User: The target is an anti-sigma factor antagonist from Nonomuraea terrae: MCQIRPSRSEWGAWGMDKHDQPQSLQFATHSAAWGAVLALRGSLDYETSARLGVALERMLGQHDLSTVVLDLSELEFCDSSGIGALAMAWKRMRRDGRHLALAGAHGLCGRALQRTGLHQVFAQYPTLAEADAALSARR

The starting design is a 77-residue minibinder: MRELLSFFRKLFRESPPSEYKILFNILYEFVGERFPDEIREIAEEKYEKAQSPDADPETIAALFDELYDIARRYLDQ

Structure prediction before any mutation:
Amino acid sequence: MCQIRPSRSEWGAWGMDKHDQPQSLQFATHSAAWGAVLALRGSLDYETSARLGVALERMLGQHDLSTVVLDLSELEFCDSSGIGALAMAWKRMRRDGRHLALAGAHGLCGRALQRTGLHQVFAQYPTLAEADAALSARR
Amino acid sequence: MRELLSFFRKLFRESPPSEYKILFNILYEFVGERFPDEIREIAEEKYEKAQSPDADPETIAALFDELYDIARRYLDQ
């Protein structure tokens, strides 16, 4: 079971514009036996939402993955643009025959997922640890 | 803003009718966050119609197109 949260040194800004500021979106990746984790930190919003698609495409291009977990536990802000980005990621993964799940959705992001009904289309886990346990058991 | 509206429209057009309400709700949230009160009021009226248990997918698609068109025209003025 993955118990280790990415350290600050593991967080990257790949896909970021050079002009990005505090409250930008950062990503970290982790391999797992069942696939990979794409962890998000900061804000998934109007200014950053396109970067999720770029990050996901990059991860999928470098690995032959059937399952990705988006770890939202360090996502501090999410608006409708962010929810749109999550919906787009979900549909892209489904189109490609891959699975996308969420871990740690909370606060503004969790409420927005619920308000839009988008929470219904994801496998969701309260924590990354629980996602890892569930997905490891299914292999 | 125009790019995100285009993305929402594309997402809607590529989706089966079973997903229309979710996608409409996302557009509604975007309009509520980024547009003036007069546009938001129109969005509220369409939202209430879209949430009706009797709204079929064709009705929701029409409401989506109407809201998209109003938002697009506002940005193009």

Where do they meet?

Advisor: The binder's first two helices cover the target's helical stretch from Ser80 to Arg95, along with Tyr46, Asp79 and the segment from Arg115 to Leu118. All structures and outcomes here come from computation, not measurement.

User: What does threonine in place of the binder's Ile22 do?

Advisor: Ile22, in helix 2, rests against the target's Gly117 and Leu118. The mutant is predicted to bind far worse. It has no reliably modelled placement, perhaps because this patch suits a hydroxyl poorly. The starting design remains the baseline, on which mutants are built.

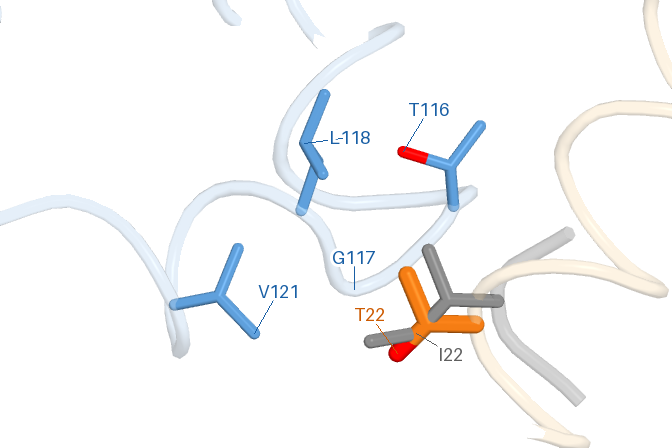
Threonine (orange) in place of Ile22 (gray), with target residues Thr116, Gly117, Leu118 and Val121 in blue. Dashes in these pictures mark polar contacts in a single prediction; the text follows the consensus of the predictions, so the two can differ.

User: And phenylalanine in place of Leu4, histidines in place of Phe7 and Asn25, and aspartate in place of Glu19?

Advisor: In helix 1, Leu4 touches target Tyr46 and Phe7 touches Met88. In helix 2, Glu19 meets target Trp90 and forms salt bridges with Lys91 and Arg94, while Asn25 hydrogen-bonds to Thr116's backbone. Computed binding goes down sharply. No dependable complex emerges, and no single mutation can be blamed.

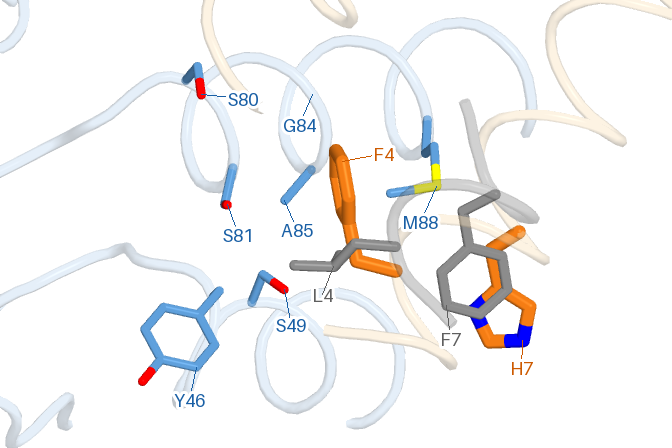
Phenylalanine and histidine in place of Leu4 and Phe7, near target Tyr46 and Met88.

User: Lysine in place of Arg40?

Advisor: Arg40, in helix 3, has no lasting target contact. The mutant scores about level with the baseline. Lysine keeps the charge and likewise stays off the target.

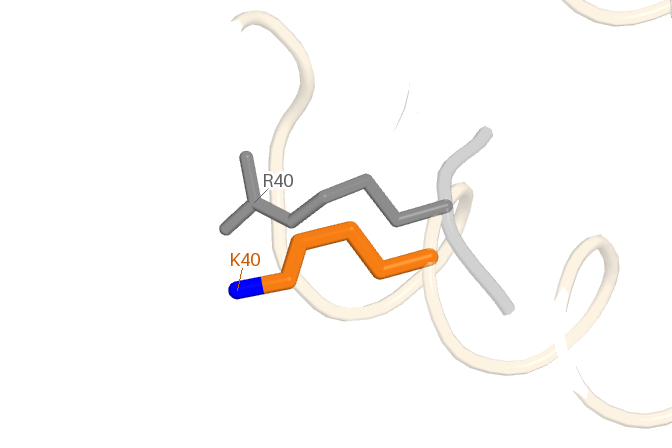
Lysine in place of Arg40, with no target residue close enough to draw.

User: Glutamine in place of Glu29?

Advisor: Glu29, in helix 2, forms a salt bridge with target Arg115. Computed binding is essentially unchanged, so the baseline stays. Glutamine touches target Ser80 instead, suggesting the bridge is dispensable.

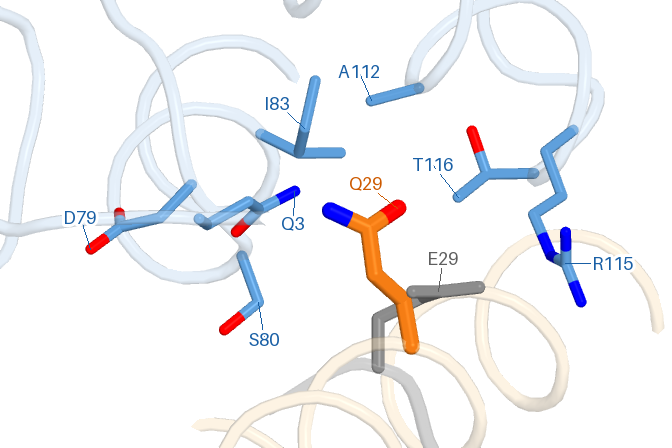
Glutamine in place of Glu29, near target Ser80 and Arg115.

User: What about leucine in place of Glu29?

Advisor: The same bridge is at stake. This mutant is predicted to bind better and becomes the baseline. Leucine touches target Ser80 as glutamine does, so contacts alone don't explain the gain; a sizeable nonpolar side chain may be easier to bury here.

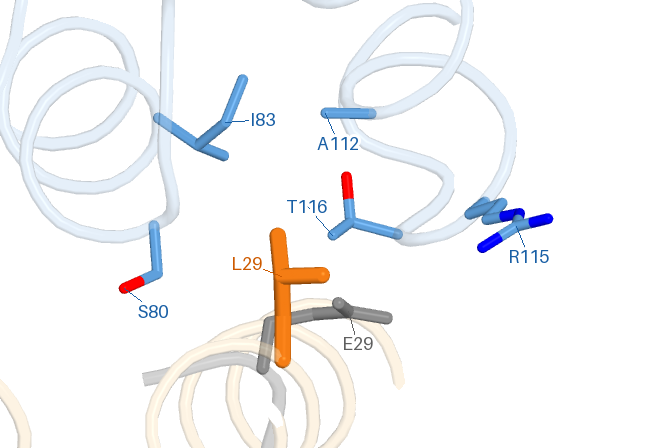
Leucine in place of Glu29, near target Ser80, Ile83 and Arg115.

User: Glutamate in place of Phe7, alanine in place of Ser15, leucine in place of Ile26 and valine in place of Ala50?

Advisor: Phe7 lies against target Gly84 and Met88, loop residue Ser15 hydrogen-bonds to Lys91, and Ile26 in helix 2 touches Ile83 and Thr116. Ala50, in helix 3, is off the interface. The mutant underperforms in silico. Glu7 retains only target Met88, Ala15 loses the hydrogen bond, and Leu26 meets Ile83 and Gly84. Losing the ring or the bond could be responsible.

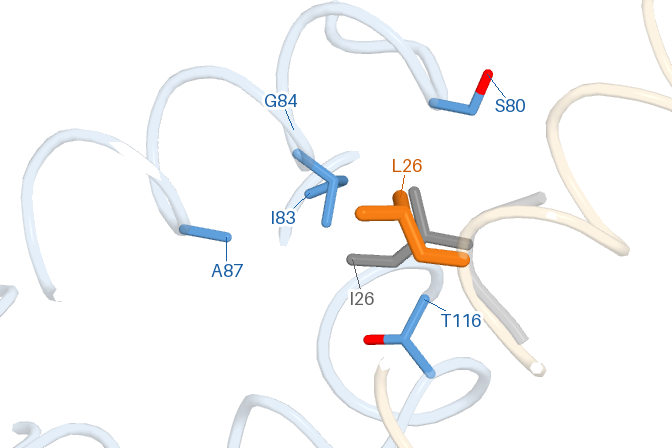
Leucine in place of Ile26, near target Ile83, Gly84 and Thr116.

User: Alanines in place of Ser15 and Ile22, tyrosine in place of Ile26 and aspartate in place of Glu33?

Advisor: The first three contact the target around Lys91, Leu118 and Ile83, respectively; Glu33, in helix 2, hydrogen-bonds to target Ser80 beside the like-charged Asp79. This is expected to be a much weaker binder. Its placement is uncertain, so crowding by tyrosine and lost reach elsewhere are only guesses.

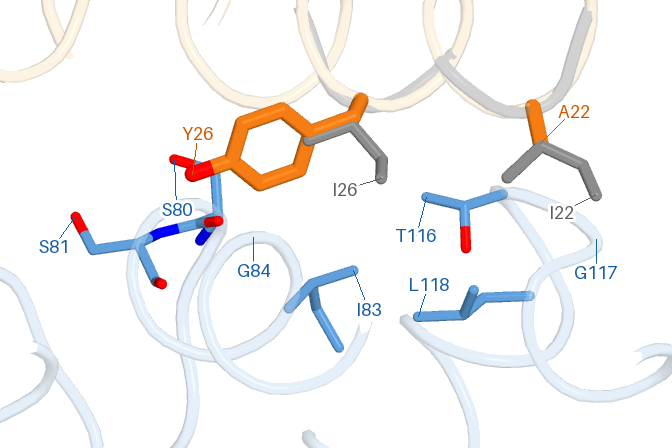
Tyrosine and alanine in place of Ile26 and Ile22, overlaid on the baseline's pose near target Ile83 and Leu118.

User: Leucine in place of Arg34?

Advisor: Arg34, in helix 2, pairs with target Asp79. Computed binding goes down. Leucine makes no persistent contact, so the lost salt bridge is the likely cost.

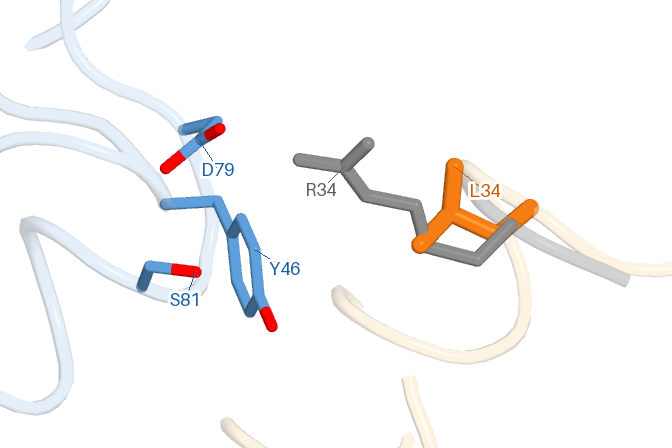
Leucine in place of Arg34, near target Tyr46 and Asp79.

User: Phenylalanine in place of Leu23?

Advisor: Leu23, in helix 2, doesn't consistently reach the target. The mutant scores far above the baseline and replaces it. Phenylalanine meets target Ala87 and Lys91, and binder Leu11 gains contact with Gly84. The larger ring probably fills space that leucine leaves empty.

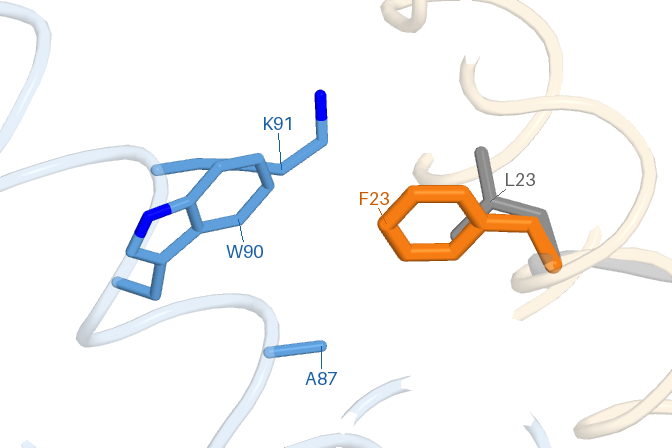
Phenylalanine in place of Leu23, near target Ala87, Trp90 and Lys91.

User: Glutamine in place of Phe8?

Advisor: Phe8, in helix 1, leans on target Ser80. The mutant is predicted to bind much worse. Glutamine loses that contact, and binder Leu11 leaves target Gly84. The ring may help seat the whole helix.

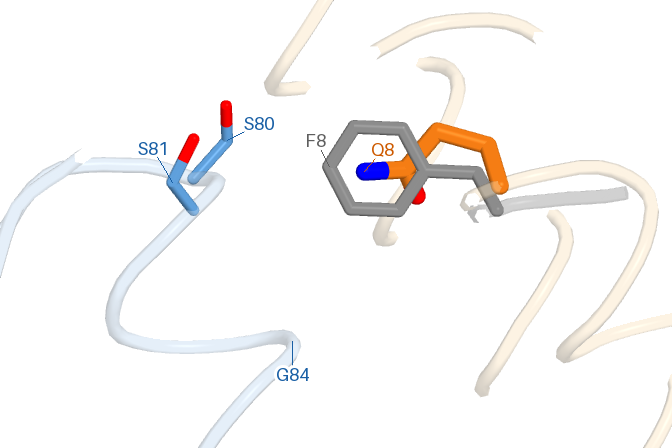
Glutamine in place of Phe8, near target Ser80 and Gly84.

User: Threonine in place of Leu29?

Advisor: Leu29 touches target Ser80. The mutant scores below the baseline. Threonine keeps the contact, but is smaller, more polar and less suited to helices, any of which could matter.

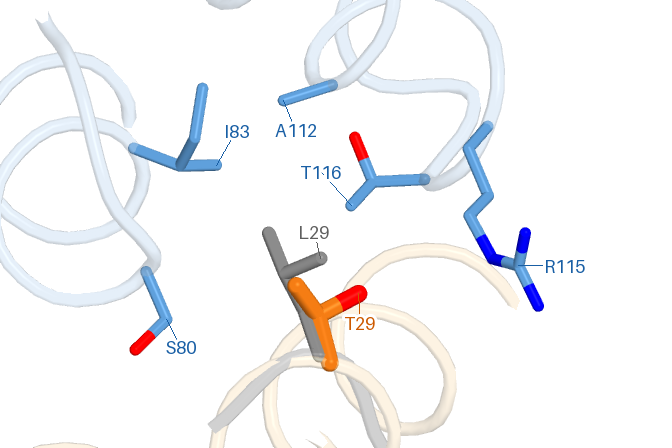
Threonine in place of Leu29, near target Ser80 and Thr116.

User: Aspartate in place of Phe8, alanine in place of Glu14, isoleucine in place of Leu29 and serine in place of Phe30?

Advisor: Phe8 and Leu29 touch target Ser80, which Phe30 in helix 2 only grazes. Glu14, in helix 1, makes a backbone hydrogen bond with target Lys91. Computed binding goes down steeply. Ile29 meets target Ser80 and Arg115, and Ser30 hydrogen-bonds to Ser80, but binder positions 7, 8 and 14 lose their contacts. Removing Phe8, costly alone, plausibly contributes.

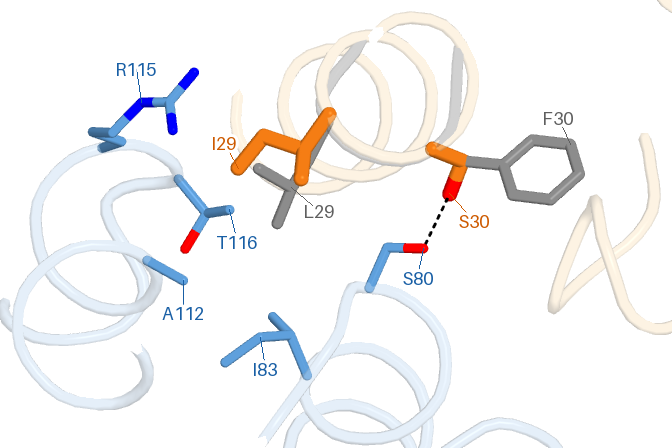
Isoleucine and serine in place of Leu29 and Phe30, near target Ser80 and Arg115.

User: Aspartate in place of Glu19, by itself?

Advisor: Glu19 lies against target Trp90 and bridges to Lys91 and Arg94. The mutant underperforms badly in silico. Aspartate keeps Trp90 and Arg94 but loses the Lys91 bridge, probably because it is one carbon shorter.

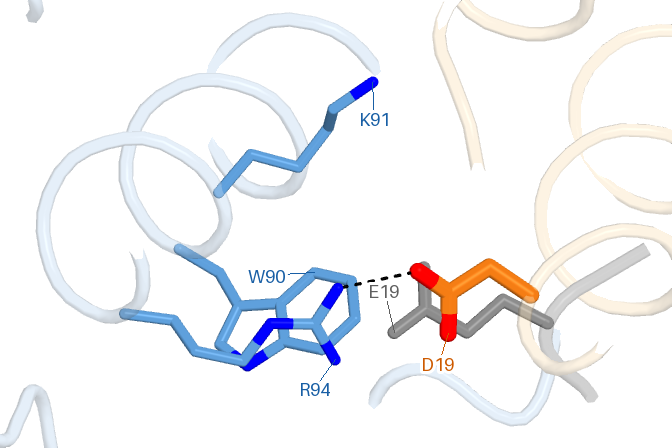
Aspartate in place of Glu19, near target Trp90, Lys91 and Arg94.

User: Arginine in place of Glu14?

Advisor: Glu14 has that backbone hydrogen bond with target Lys91. The mutant is expected to be a weaker binder. Arginine only brushes target Met88 and Lys91, and this positively charged region may repel it.

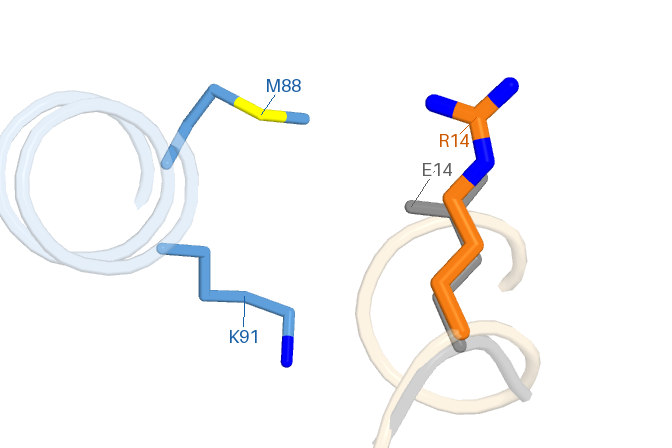
Arginine in place of Glu14, near target Met88 and Lys91.

User: Histidine in place of Leu4, proline in place of Ile22, leucine in place of Ile26 and isoleucine in place of Lys49?

Advisor: Leu4 touches target Tyr46, Ile22 meets Gly117 and Leu118, and Ile26 meets Ile83 and Thr116. Lys49, in helix 3, has no stable target contact. The mutant outperforms the baseline in silico, and all four mutations carry forward. Those contacts persist, while His4 adds a hydrogen bond to target Ser81 and Leu26 reaches Ser80. Either addition might help, but neither is isolated.

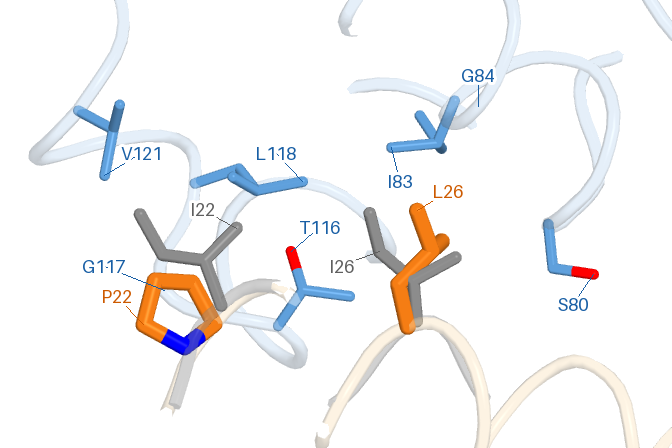
Leucine and proline in place of Ile26 and Ile22, near target Ser80, Ile83 and Leu118.

User: Leucine in place of Pro16?

Advisor: Pro16 sits in the loop after helix 1, without a regular target partner. Computed binding stays about the same, and the baseline stands. Leucine merely skims target Arg94, apparently adding little.

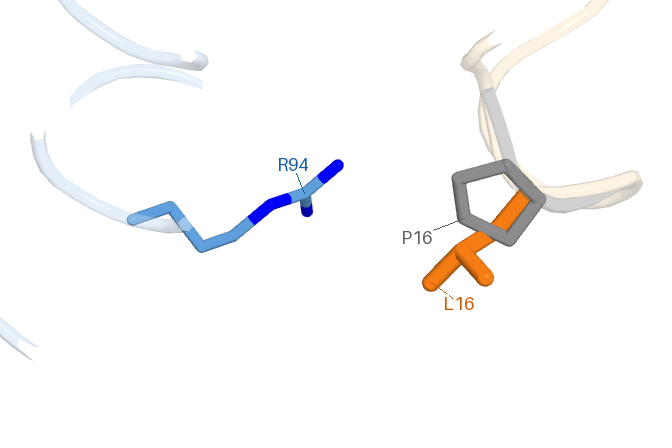
Leucine in place of Pro16, near target Arg94.

User: Which design comes out best?

Advisor: The one carrying His4, Pro22, Phe23, Leu26, Leu29 and Ile49, which has a confidently modelled interface and is predicted to bind far better than the start: MREHLSFFRKLFRESPPSEYKPFFNLLYLFVGERFPDEIREIAEEKYEIAQSPDADPETIAALFDELYDIARRYLDQ

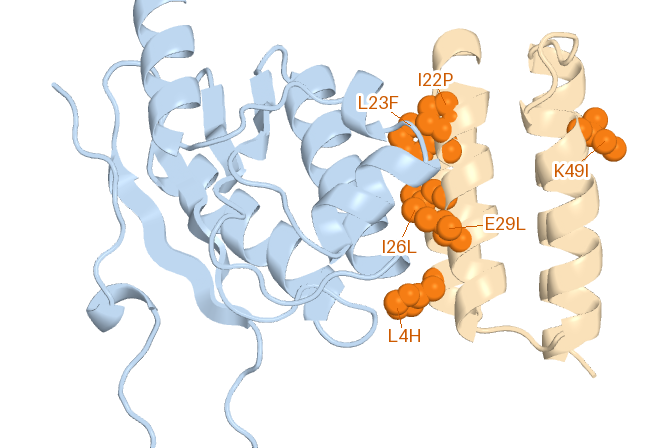
The final complex, with the target pale blue, the binder pale orange and mutated side chains as orange spheres.

User: What does this target want from a binder?

Advisor: The predictions favor a nonpolar center on the binder: Phe23 against target Ala87 and Lys91, Phe8 against Ser80, and Leu29 near Thr116. Binder Phe7, Leu11 and Leu26 cover the target from Ile83 to Met88, and His4 bonds to Ser81, though their individual contributions are untested. Position 22 accepts isoleucine or, at least alongside other mutations, proline.

Around that center, they favor polar side chains with enough reach, above all binder Glu19 pairing with target Lys91. Binder Ser15, Asn25 and Glu33 supply hydrogen bonds. Arginine scores above leucine at 34, although in the final model it touches target Tyr46 rather than Asp79.

They disfavor threonine at binder positions 22 and 29, polar replacements for Phe8, arginine at 14, and shortening Glu19, even with its charge preserved.